Biochemist: What are we starting with?

Structural biologist: A nanobody against a GreA/GreB C-terminal domain-containing protein from Oxalicibacterium. All structures and outcomes here are computed, with effects read from a predicted interface score and none confirmed by experiment.

Target: MKNQRYLAQHDAATLYQLAEQRLRLDGADIDAAEQLSDIVATANRLQPTTRRKNTVALYASVSYASMLSGQAACITLVPPHEADGAAGKVSVLTPIGLALIGRCCDTTVDVHLPSGRIEKIRILEVRNDANLCRDSMA

Starting nanobody: QVQLVEYGGGSVQAGGYLRLSCVASGSSVTDYYMGWYRQAPGKERELVASIARSGSIYYADSVKGRFTISRDNAKNTVYLQMNSLKPEDTAVYYCAAIDTRRSLRTYWGQGTQVTVSS

In silico complex, binder last:
């Protein structure tokens, strides 16, 4: 239950099309696109009422912390073409993006790093308000 | 900012109990994601228990059923009740407050030693 992913139907459709487009390009991120496709295929669908509003979707702002260091970070999860590190916008096809998509607030998440290491994080807050990360910079 | 002071550490025999307190000043504990971490000599620090701003609680598998985290908003204090203590629980215990809304900074107490003898 806590390790499951949840996606609204329209978000699942968008993520599926994104994954298919990247697979067609046959680029360096094909493994990430395959992982995203698998995530969408196996994720639970949210009811039309959208009562699970603390799940990570595209364009959500997410704060999380390392379970070892306690160091916190905040990112906005975006499609690859919209990535902008200076603005805190991180592609869904990155290891952290794949780890977070569809996950619930207040859960433990494993980030599978390219080295083969697993980094454990806690999702602290999820906001559909695009200002979460900006408020921390004021 | 928030300042944190831990109390309640000490030495106890295996099977015993201790209650740690993390007293906050400068800000309310309700504004933070609050956690207890521990670090044993020669080991990496680990999250033991946490309480989210919403009140949602997390425990590491190694302490589930034995430790209880709680928050007393009137006293601006977070507790860690530690029961059925084992020698493996010997560590310095740290209180942490994570500001998830403003600075994204983590504020730490100085730590309190817990020693469990067999």
């Amino acid at each position: 239950m806590k390790n499951q992913r949840y996606l609204a139907q329209h978000d699942a459709a968008t993520l599926y099309q994104l994954a298919e487009q990247r697979l067609r390009l046959d680029g360096a991120d094909i493994d990430a696109a395959e992982q995203l496709s698998d995530i969408v295929a196996t994720a639970n669908r949210l009811q039309p009422t959208t009562r699970r509003k603390n799940t990570v979707a595209l364009y959500a702002s997410v704060s999380y912390a390392s379970m070892l260091s306690g160091q916190a970070a905040c990112i906005t999860l975006v499609p690859p073409h919209e990535a902008d590190g200076a603005a805190g916008k991180v592609s869904v096809l990155t290891p952290i993006g794949l780890a977070l998509i569809g996950r619930c607030c207040d859960t433990t998440v494993d980030v599978h790093l390219p080295s083969g290491r697993i980094e454990k994080i806690r999702i602290l807050e999820v906001r559909n308000d695009a200002n979460l990360c900006r408020d921390s910079m004021a | 900012q928030v300042q944190l002071v831990e109390y309640g550490g000490g030495s106890v025999q295996a099977g015993g109990y201790l209650r740690l307190s993390c007293v906050a000043s400068g800000s309310s504990v309700t504004d933070y994601y609050m956690g207890w971490y521990r670090q044993a000599p020669g080991k990496e620090r680990e999250l033991v228990a946490s309480i989210a701003r919403s009140g949602s609680i997390y425990y590491a598998d190694s302490v589930k059923g034995r430790f209880t985290i709680s928050r007393d908003n009137a006293k601006n204090t977070v507790y860690l009740q530690m029961n059925s203590l084992k020698p493996e629980d010997t560590a310095v215990y740290y209180c942490a407050a994570i500001d998830t809304r403003r600075s994204l900074r983590t504020y730490w107490g100085q730590g309190t030693q817990v020693t469990v003898s067999s």

Biochemist: How does it sit?

Structural biologist: Against the target's strands and an adjoining loop. Numbering each chain sequentially, the nanobody's framework Y37 touches target G70, while L47 makes a backbone hydrogen bond with target M67. In CDR1, Y33 hydrogen-bonds to target R122 and leans on L124. CDR2 reaches target M67, D106, R122 and E125, and CDR3 meets target G70, C74, L124 and E125.

Biochemist: What does the mutation Y58M do?

Structural biologist: It is predicted to be severely damaging. The nanobody's Y58, in CDR2, rests against target M67 and R122, but with methionine the model cannot place the nanobody reliably. A flexible chain may be a poor substitute for a flat ring.

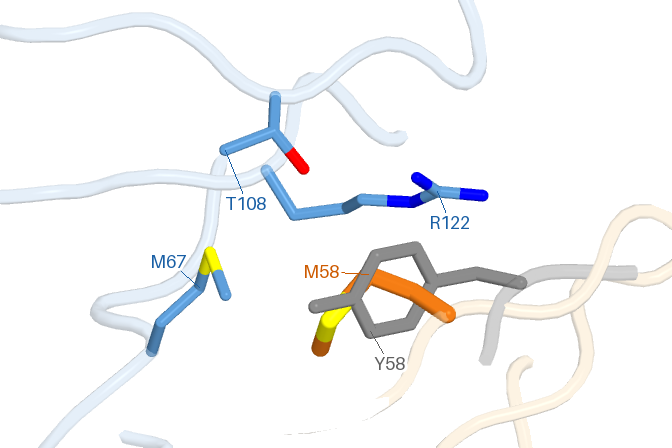
Y58M beside target M67, T108 and R122, with the old side chain gray, the new one orange and target residues blue. These views use one predicted model apiece and draw its polar contacts as dashes; the text goes by what most predictions agree on, which may be fewer bonds.

Biochemist: And Y58N?

Structural biologist: It comes out far behind the incumbent in the prediction, again without a dependable binding mode. Asparagine is short and polar, and probably cannot cover target M67 and R122 as tyrosine does.

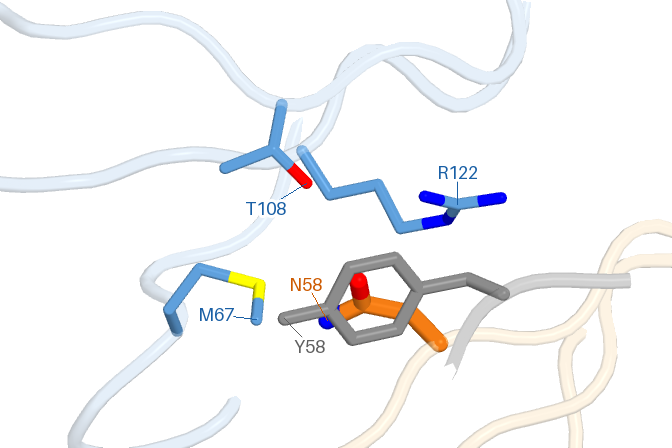
Y58N with target M67, T108 and R122.

Biochemist: What about T106S in CDR3?

Structural biologist: That variant is inferior by the score. Serine keeps threonine's hydrogen bond to the backbone of target G70, and the nanobody's L104 even gains contact with target A72, so the contacts don't explain the drop. Perhaps threonine's methyl helps orient the hydroxyl.

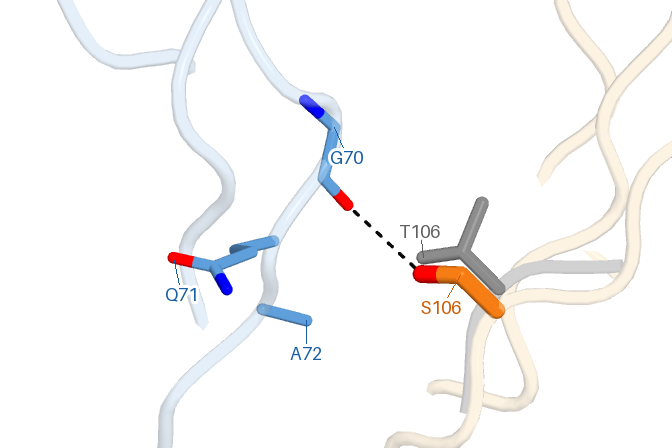
T106S with target G70, Q71 and A72.

Biochemist: How does L104F fare?

Structural biologist: It comes out ahead in the prediction and becomes the incumbent. Leucine at this CDR3 position touches target C74, whereas phenylalanine spans both C74 and S63. The nanobody's T106 also settles against target G70. I infer that the broader ring covers more of a strand surface lined with small side chains.

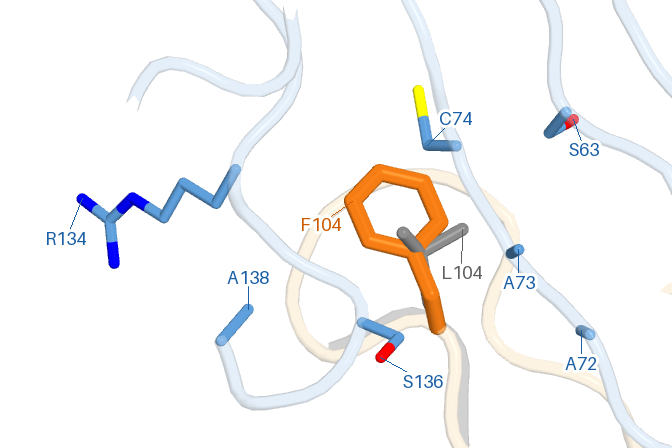
L104F with target S63, A72, C74 and neighboring residues.

Biochemist: With F104 in place, what happens with R53Y?

Structural biologist: The prediction puts it behind. R53, in CDR2, forms a salt bridge with target E125, though it also lies near the like-charged target R127. Tyrosine merely rests against E125, and the nanobody's R101 takes up a salt bridge there instead. That exchange apparently fails to compensate, so R53 stays.

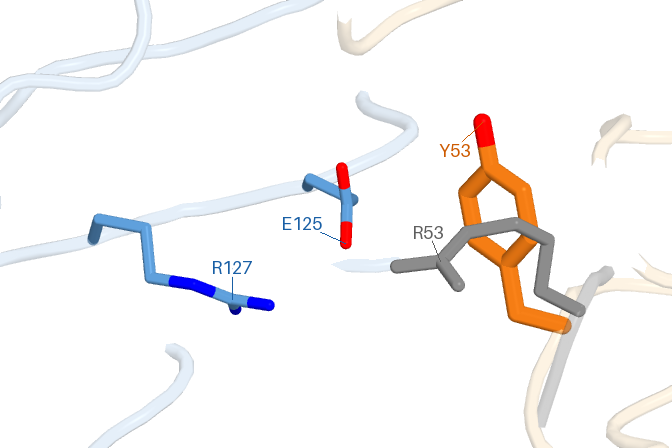
R53Y with target E125 and R127.

Biochemist: And R102Y, in CDR3?

Structural biologist: It is predicted to be tolerated, with no real gain. Arginine has no consistent partner, while tyrosine reaches target M137. Elsewhere, the nanobody's R53 no longer sits near target R127, and its T106 loses the snug fit against target G70. These shifts may cancel, and the incumbent stands.

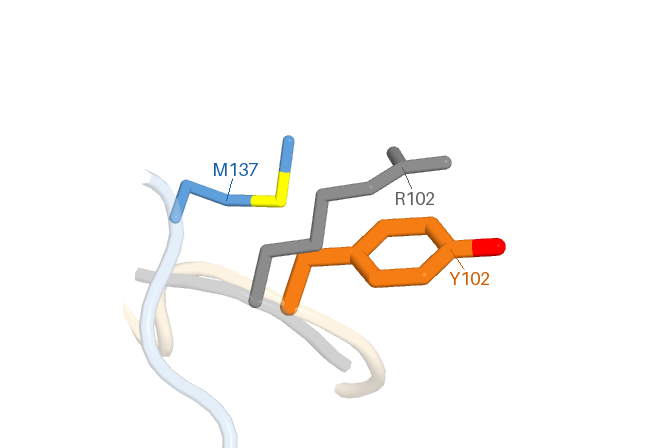
R102Y with target M137.

Biochemist: What does Y58W give?

Structural biologist: A variant about level by the score, so tyrosine stays. Tryptophan lies against the same target M67 and R122, although the nanobody's T106 loses its close fit to target G70. A flat aromatic face suits both methionine and arginine, which may be what the methionine and asparagine variants lack.

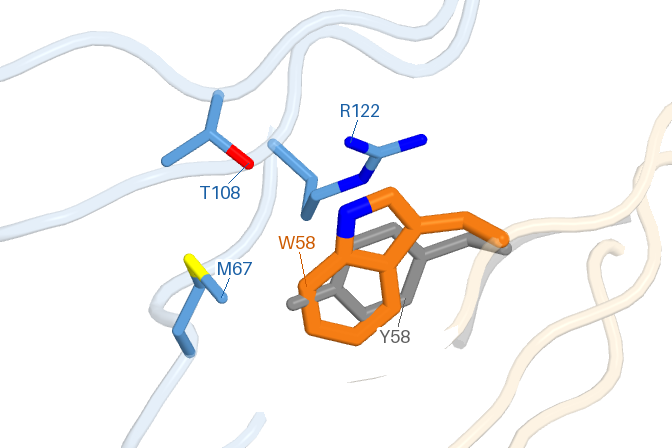
Y58W with target M67, T108 and R122.

Biochemist: How about R102H?

Structural biologist: The prediction has it essentially even with the incumbent. Where arginine holds nothing steadily, histidine only grazes target D135 and S136. The nanobody's R53 and T106 shift as they do with R102Y. Such glancing contact seems to add little.

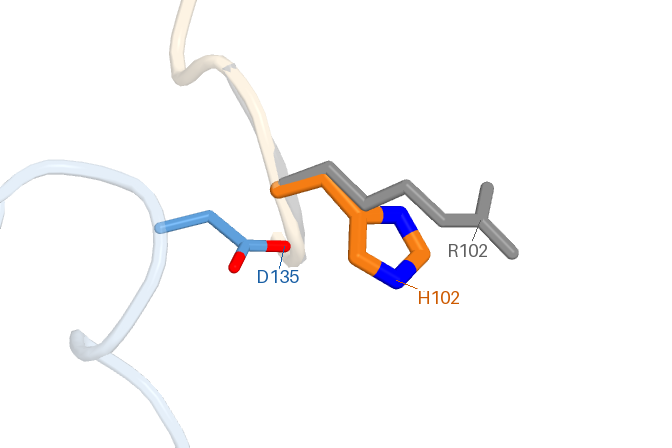
R102H with target D135.

Biochemist: What is the effect of T106V?

Structural biologist: It is far inferior by the score, and no reliable complex emerges. Valine has nearly threonine's shape but no hydroxyl to bond with the backbone of target G70. That suggests shape alone is insufficient here.

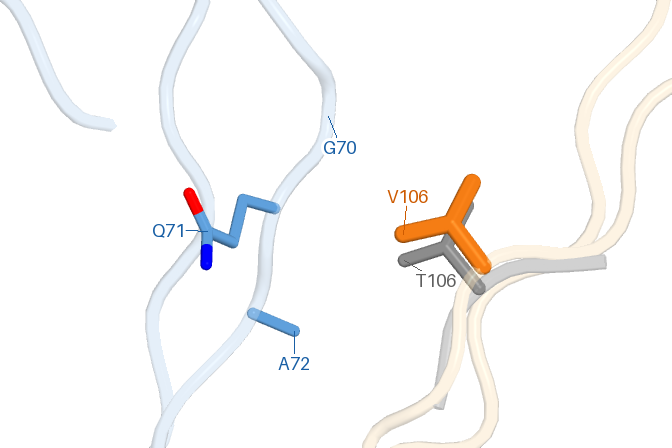
T106V with target G70, Q71 and A72.

Biochemist: And R102G, which removes the side chain?

Structural biologist: It is predicted to be neutral and is not kept. Glycine just brushes target R134, and the nanobody's R101 gains contact with target E125. Since arginine has no steady partner to lose, this side chain looks dispensable.

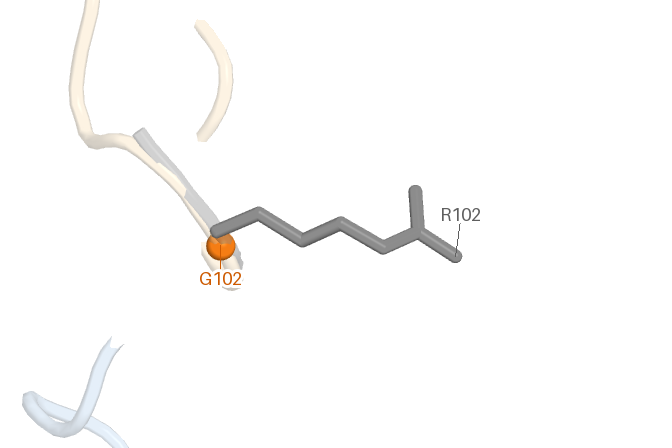
R102G, with no target residue close enough to be drawn.

Biochemist: What about its neighbor, with S103T?

Structural biologist: That comes out neither ahead nor behind in the prediction. Neither side chain engages the target consistently, so the extra methyl probably has nothing to meet. The nanobody's R53 again leaves target R127, and its T106 loosens against target G70. Serine stays.

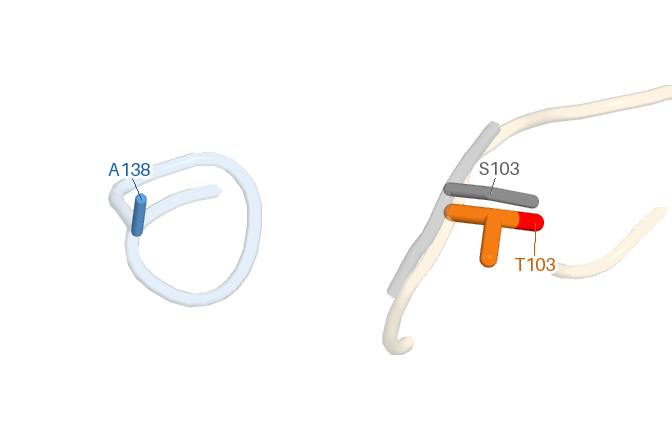
S103T with target A138.

Biochemist: How does Y58R do?

Structural biologist: The prediction marks it as heavily damaging. Tyrosine's contacts with target M67 and R122 give way to an uncertain placement of the nanobody. Positive charge beside R122 may hurt, but the uncharged methionine and asparagine also fare badly, so losing the ring is the simpler inference.

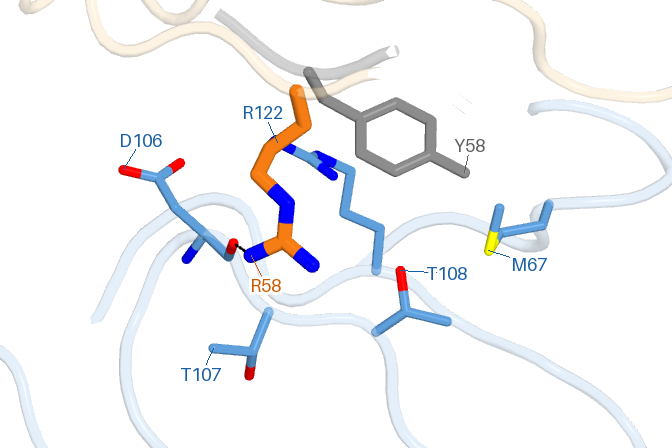
Y58R with target M67, D106, R122 and neighboring residues.

Biochemist: And S56T, in CDR2?

Structural biologist: It is about equal by the score and is not adopted. In the incumbent, serine hydrogen-bonds to target D106, whereas threonine simply touches it. The nanobody's R53 also loses its proximity to target R127. That hydrogen bond appears to matter little.

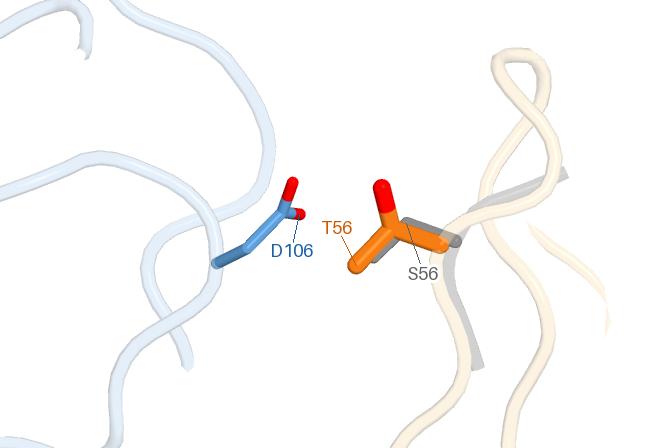
S56T with target D106.

Biochemist: What happens with T106R?

Structural biologist: It falls far behind in the prediction, with no trustworthy arrangement of the two chains. Threonine both hydrogen-bonds to target G70 and fits against it. A long, charged arginine probably cannot reproduce that short-range geometry.

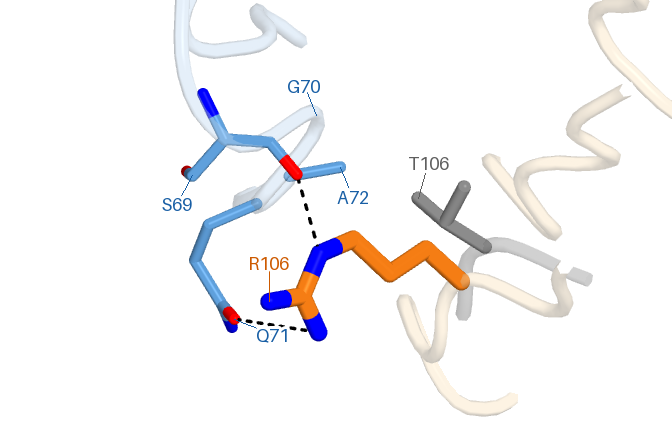
T106R with target S69, G70, Q71 and A72.

Biochemist: And T100S, in CDR3?

Structural biologist: It is predicted to be strongly advantageous and becomes the incumbent. Serine keeps threonine's contact with target L124 and hydrogen bond to E125, and adds a backbone hydrogen bond to target S63. The nanobody's Y37, S56 and R101 gain close contacts with target M67, D106 and E125, respectively. Its I98 lets go of target L124, and its R53 no longer lies near target R127. Dropping the methyl may let the loop settle closer to the strands.

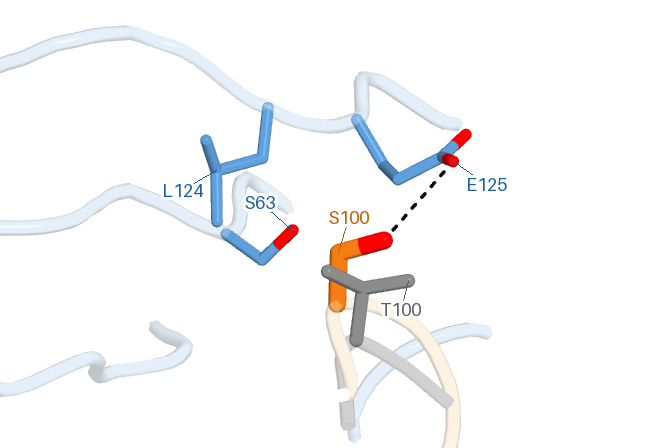
T100S with target S63, L124 and E125.

Biochemist: Which design is best overall?

Structural biologist: The one carrying L104F and T100S. It is far superior to the start by the score, and its interface is confidently predicted.

Final nanobody: QVQLVEYGGGSVQAGGYLRLSCVASGSSVTDYYMGWYRQAPGKERELVASIARSGSIYYADSVKGRFTISRDNAKNTVYLQMNSLKPEDTAVYYCAAIDSRRSFRTYWGQGTQVTVSS

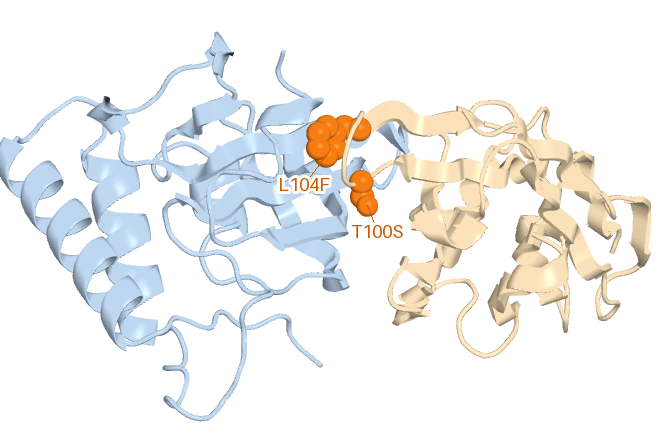
The whole final complex, with the target pale blue, the nanobody pale orange and the side chains that differ from the start as orange spheres.

Biochemist: So what does this target want from a binder?

Structural biologist: The predictions favor an aromatic ring at nanobody position 58, against target M67 and R122, and phenylalanine over leucine at 104, where it finally covers target S63, A72, C74 and S136. They favor serine at 100, beside target S63, L124 and E125, but threonine at 106, bonded to the backbone of target G70. Removing a methyl thus helps at one site and hurts at the other. Arginine is preferred over tyrosine at 53, opposite target E125.

The nanobody's Y33, Y37, L47 and W108 also carry the modelled interface, though no variant tests them. Positions 56, 102 and 103 accept the mutations tried without benefit. The predictions argue most strongly against giving up the ring at 58 or the small hydroxyl side chain at 106.